A binder at this site on ribosomal RNA large subunit methyltransferase H, from Bacillota, faced a mixed surface. Isoleucines, tyrosines and a methionine offered nonpolar area to bury, but they lay among acidic and basic side chains that are costly to strip of water without supplying a partner. The starting design, a 94-residue minibinder, met this surface mainly with its first helix and with strands and loops near its C-terminus.

Target sequence: MKIRIINTEKIKDKYVKDAVQEYTKRLSAYCKIEYVETKNPAKEISDKTYVIKLNKNGEQLSSEQLAEKIEQLGVSSKSHITIFLGDDDIEADFELSISKMDIDINILLIIICEQIYRAYRIINNAPYHK

Starting binder: GDAEDKALPQARELALKIIKQLMKANVGKDAKPITGSARAERKGDEIVATATATVKDGKKTTTVRMTMTYPKDPDSDDYMFLIFDISLSRSDSS

All structures and outcomes here were computed, and none was verified by measurement. Each mutant was made from, and compared with, the best binder so far, called the working design. Swaps always refer to the binder.

## Q21Y+L82W+I83V

Gln21, in the first helix, hydrogen-bonded to target Tyr15. On the fourth strand, Leu82 touched target Ala19 and Ile83 touched target Tyr128, and both made backbone hydrogen bonds to target Tyr23. In silico, this mutant's affinity declined sharply. Tyr21 reached target Asp13 and Asp104, and Trp82 covered more surface, but Val83 lost its backbone bond and binder Leu22 left target Ile107. The larger rings may have disturbed the neighboring fit.

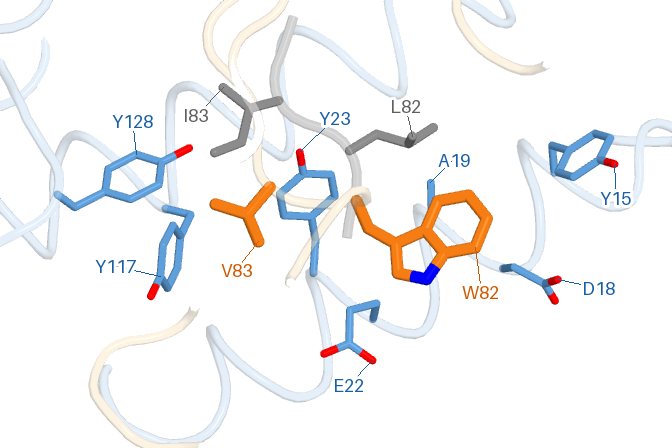
L82W+I83V near target Ala19, Glu22, Tyr23 and Tyr128, with old side chains gray, new ones orange and target residues blue. Throughout, dashed lines are the polar contacts of just the one model drawn; the discussion ignores those that don't recur across predictions.

## Q21I+N26Y

Besides replacing Gln21, this mutant changed Asn26, a helix residue that lay against target Met101 and hydrogen-bonded to the backbone of target Asp102. The binder's predicted hold was much weaker, and no reliable pose emerged. Removing both polar anchors plausibly contributed.

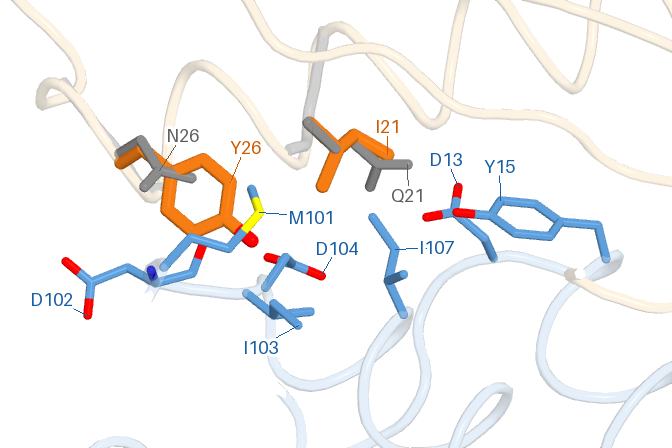
Q21I+N26Y laid onto the earlier pose, near target Tyr15, Met101 and Asp102.

## L14I+N26I

Leu14 rested on target Tyr15, while Asn26 bound the target's loop farther along the same helix. Predicted affinity fell steeply, leaving the binding mode uncertain. Isoleucine cannot reproduce asparagine's side-chain hydrogen bond, and its branching suits helices less well than leucine's, so either swap could have hurt.

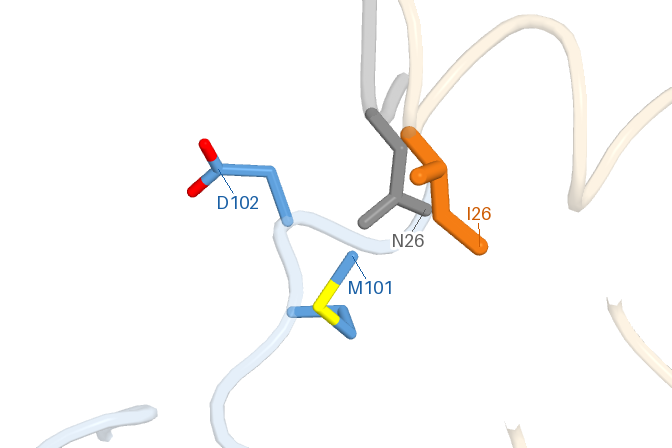
N26I beside target Met101 and Asp102.

## Q21K+L82F

These swaps replaced Gln21, the partner of target Tyr15, and Leu82, which covered target Ala19. The mutant was predicted to bind about as well as the working design and was not kept. Lys21 formed a salt bridge with target Asp13, Phe82 spread across target Asp18, Ala19 and Glu22, and binder Asp85 paired with target Arg118. The added contacts brought no clear net benefit.

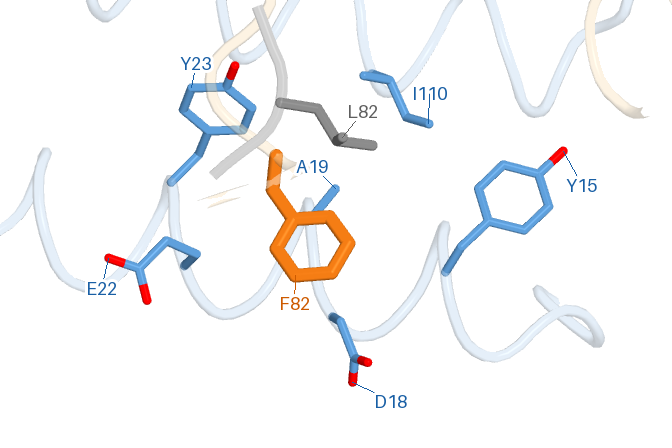
L82F near target Asp18, Ala19 and Glu22.

## L14F+A25K+M80E

Leu14 touched target Tyr15, helix residue Ala25 sat against target Asp104, and loop residue Met80 grazed target Arg26. Together, the swaps greatly weakened modelled binding. Both new charges looked complementary on paper, but the complex could not be placed reliably. Crowding at position 14 or 25 was one possible cause.

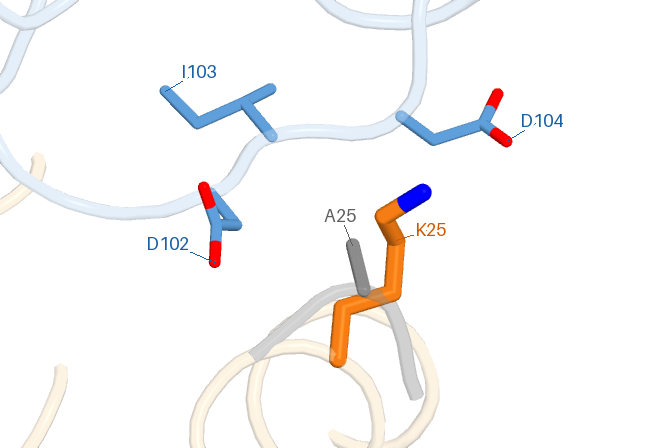
A25K beside target Asp102, Ile103 and Asp104.

## L22R+V64I+I83F

Helix residue Leu22 covered target Ile103 and Ile107, Val64 on the third strand met target Met101, and Ile83 contacted target Tyr23 and Tyr128. Per the model, the swaps probably impaired recognition severely. No dependable pose was found, but an arginine charge pressed against isoleucines was a reasonable suspect.

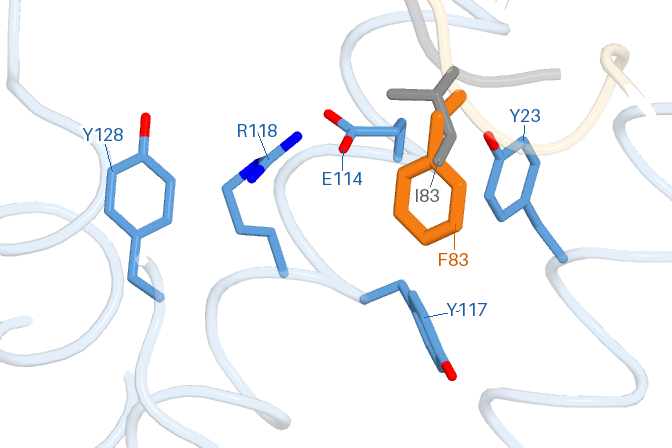
I83F near target Tyr23, Tyr117 and Tyr128.

## L14F+L88I

Leu14 leaned on target Tyr15, and Leu88, on the fifth strand, leaned on target Met101. In silico, affinity dropped far below the working design's, with no trustworthy pose. Both swaps preserved hydrophobicity, suggesting that shape mattered at one or both positions.

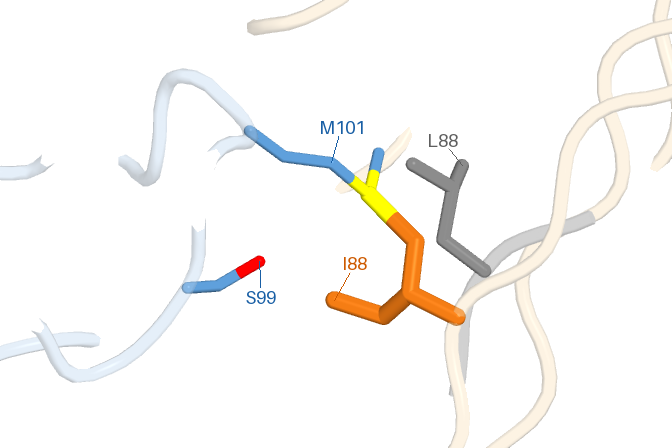
L88I near target Ser99 and Met101.

## Q21P+N26D

Gln21 and Asn26 supplied the helix's hydrogen bonds to target Tyr15 and Asp102. This mutant's computed hold was far weaker, and its placement unresolved. Proline tends to break helices, while aspartate would bring negative charge to an acidic loop and lacks asparagine's donor group.

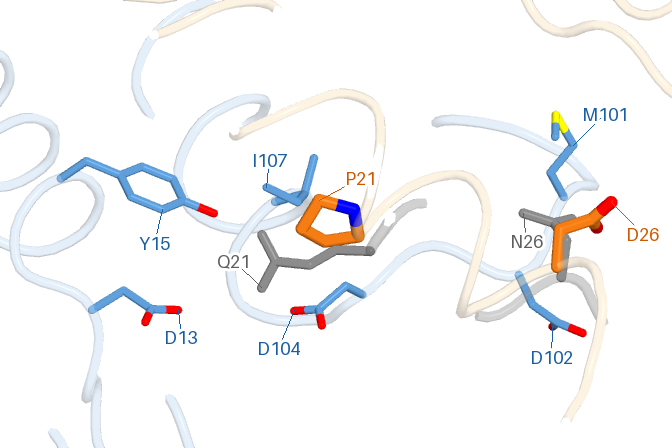
Q21P+N26D laid onto the earlier pose, near target Tyr15, Asp102 and Asp104.

## Q21K+L82Y

Gln21 and Leu82, facing target Tyr15 and Ala19, were replaced again. Predicted affinity rose, and this mutant became the working design. Lys21 paired with target Asp13, Tyr82 covered target Asp18, Ala19 and Glu22, and binder Asp85 bridged to target Arg118. Backbone bonds from positions 82 and 83 to target Tyr23 disappeared, as did binder Asp73's salt bridge with target Arg26.

Only a hydroxyl separated this mutant from Q21K+L82F, isolating tyrosine's advantage over phenylalanine. It may have suited the acidic surroundings better, though the contacts did not show how.

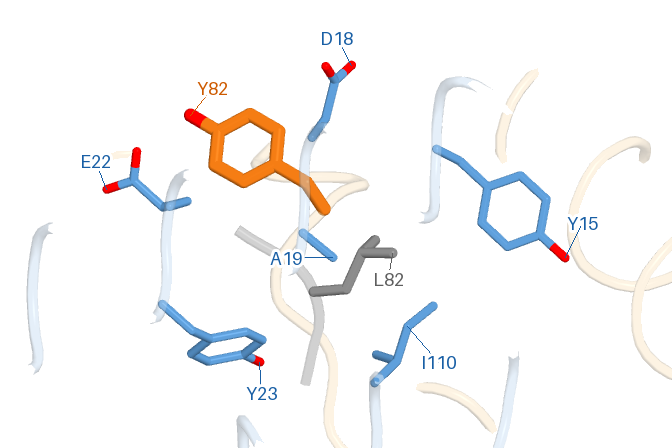
L82Y near target Asp18, Ala19 and Glu22.

## L14A+D85N

Leu14 still touched target Tyr15, and loop residue Asp85 paired with target Arg118 while lying near the like-charged target Glu114. The mutant was predicted to be a weaker binder. Ala14 made no lasting contact, binder Lys17 also left target Tyr15, and Asn85 only brushed the charged pair. Relieving repulsion apparently did not repay the lost packing and salt bridge.

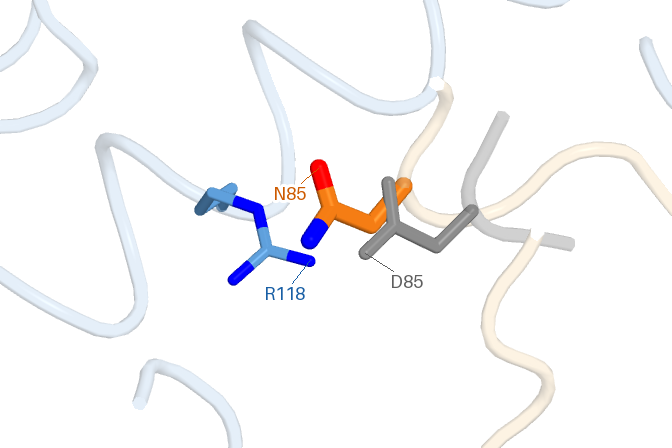
D85N beside target Arg118.

## I18A+D85A

Helix residue Ile18 spanned target Tyr15 and Ile107, and Asp85 held target Arg118. The swaps weakened predicted binding substantially. Both alanines scarcely reached the target, and binder Lys17 lost target Asp13 and Tyr15. Trimming Ile18 probably loosened the helix, although its effect could not be separated from the lost salt bridge at 85.

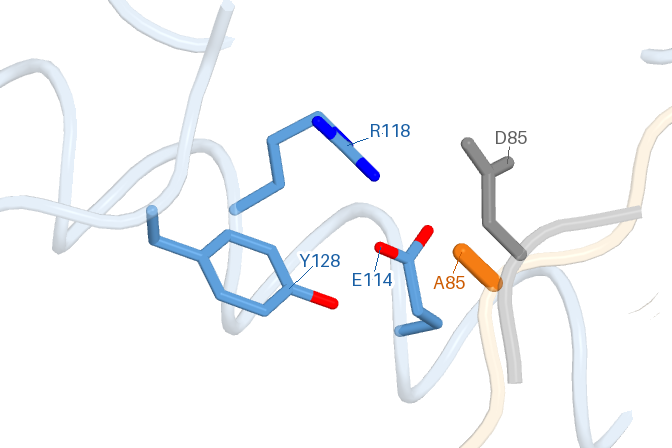
D85A near target Glu114, Arg118 and Tyr128.

## D73Q+M80I+F81Y

Of these loop residues, Asp73 and Phe81 had no persistent partners, and Met80 skimmed target Arg26. Per the model, the swaps probably enhanced recognition, and all were carried forward. Gln73 hydrogen-bonded to target Arg26, Tyr81 and its neighbor Tyr82 settled against target Tyr15, and Ile80 remained marginal. Engaging idle positions likely added grip.

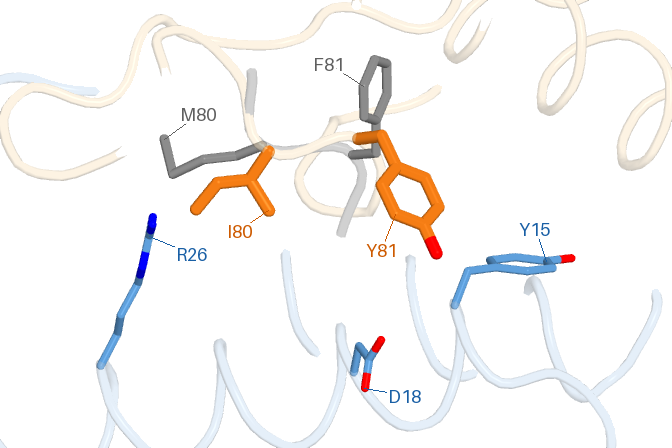
M80I+F81Y near target Tyr15, Asp18 and Arg26.

## P71Y+Q73E

In the same loop, Pro71 lightly touched target Tyr128 and Gln73 bonded to target Arg26. In silico, affinity declined greatly. The pose shifted and neither new residue found a steady partner, even though glutamate might have paired with arginine. Binder Tyr81 moved from target Tyr15 to Tyr23 and Arg26. Losing proline's rigidity may have reshaped the loop.

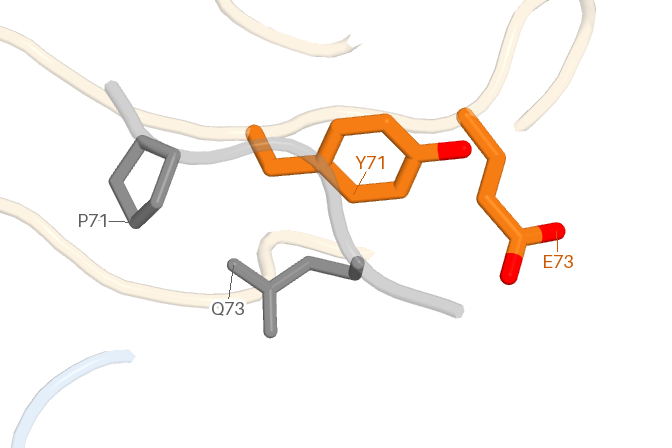
P71Y+Q73E, with the old binder laid onto the new pose and no target residue close enough to draw.

## F84R+I86A+R90W

Strand residue Phe84 covered target Ile110 and made a backbone bond to target Tyr23. Loop residue Ile86 met target Ile111, and strand residue Arg90 met target Met101. The predicted hold was much weaker, without a credible pose. The swaps may have left both target isoleucines without nonpolar cover.

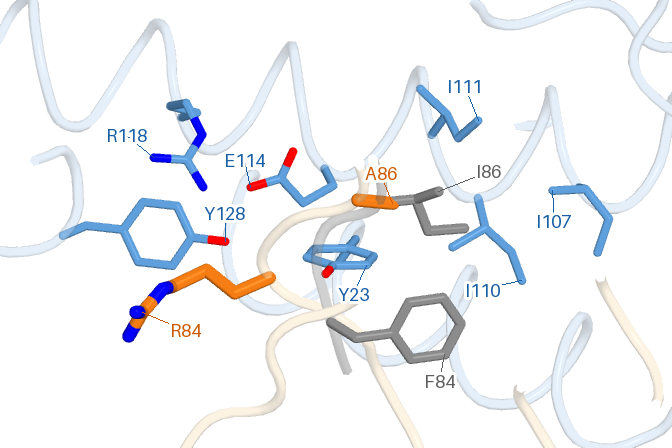
F84R+I86A laid onto the earlier pose, near target Tyr23, Ile110 and Ile111.

## E46D+S76Y+F84D

Glu46, on the second strand, and loop residue Ser76 had no stable partners, whereas Phe84 contacted target Tyr23 and Ile110. Computed affinity rose, making this the working design. The pose shifted, leaving both new aspartates without steady contacts and Tyr76 against target Arg26. Binder Gln73 gained target Tyr117 and Tyr128, and binder Asp75 bridged to target Arg121.

Binder Tyr81 inherited Phe84's contacts, while Ile83 now covered target Ile111. The target's nonpolar patch thus stayed covered, which probably explains why phenylalanine could be spared. No single swap could be credited.

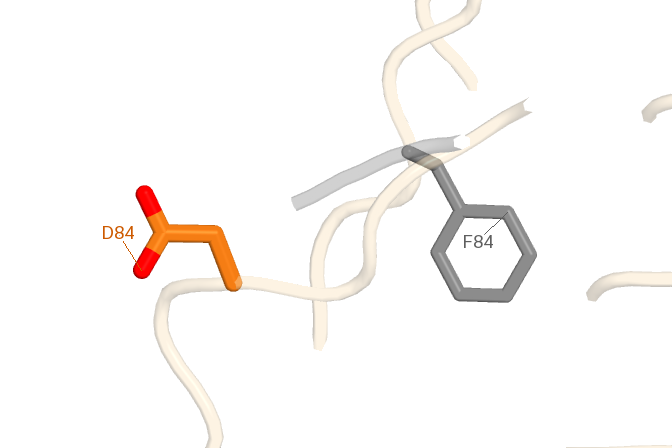
F84D, with the old binder laid onto the new pose and no target residue close enough to draw.

## A25L+N26M+Q73I

Ala25 nestled against target Asp102, Ile103 and Asp104, Asn26 bonded to that loop's backbone, and Gln73 bonded to target Arg26 and Tyr117. The mutant was predicted to bind far more weakly and had no convincing pose. These nonpolar replacements likely sacrificed hydrogen bonds and may have crowded the target's loop.

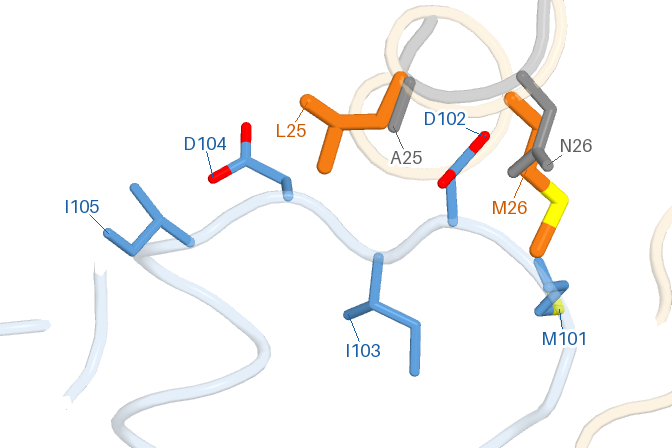
A25L+N26M laid onto the earlier pose, near target Asp102, Ile103 and Asp104.

## K17N+K21S+Y76S

Helix residue Lys17 lay along target Tyr15, Lys21 paired with target Asp13, and Tyr76 rested on target Arg26. The swaps weakened modelled binding severely. Asn17 still touched target Tyr15, but Ser21 traded the salt bridge for contact with target Ile107, and Ser76 hardly reached target Arg26. Lost charge pairing and loop packing probably both contributed.

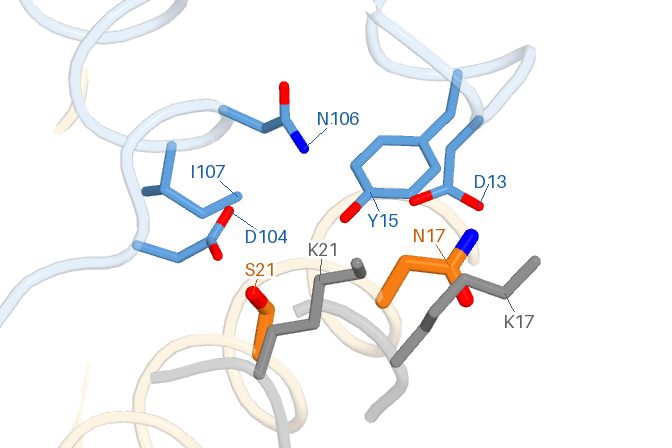
K17N+K21S near target Asp13, Tyr15 and Ile107.

## What the predictions favor

The best design carried Q21K+E46D+D73Q+S76Y+M80I+F81Y+L82Y+F84D. It was predicted to bind far better than the starting design, with a confidently modelled interface.

Final binder: GDAEDKALPQARELALKIIKKLMKANVGKDAKPITGSARAERKGDDIVATATATVKDGKKTTTVRMTMTYPKQPDYDDYIYYIDDISLSRSDSS

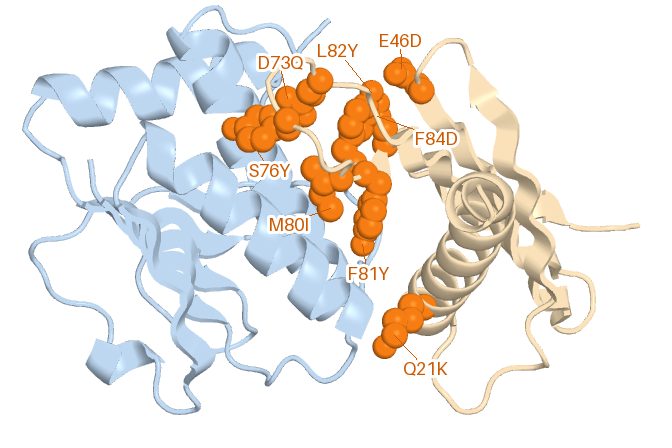
The final complex, with the target pale blue, the binder pale orange and side chains that differ from the start as orange spheres.

On the binder's helix, the predictions favored aliphatic Leu14, Ile18 and Leu22 over target Tyr15, Ile103 and Ile107, with lysine at 21 facing target Asp13. Small Ala25 and hydrogen-bonding Asn26 suited the target's acidic loop. Every mutant altering position 14, 25 or 26 fared worse, though always alongside other swaps.

Elsewhere, they favored nonpolar cover for the target: Tyr81 on Ile110, Ile83 on Ile111, and Val64, Ile86 and Leu88 on Met101. At the charged rim, binder Gln73 and Tyr76 engaged target Arg26, binder Asp75 met target Arg121, and binder Tyr82 ended against target Glu114.

The patterns to avoid were added bulk at the helix's close contacts, proline within that helix, loss of its polar anchors, and exposure or charging of the hydrophobic patch unless another residue could take over the packing.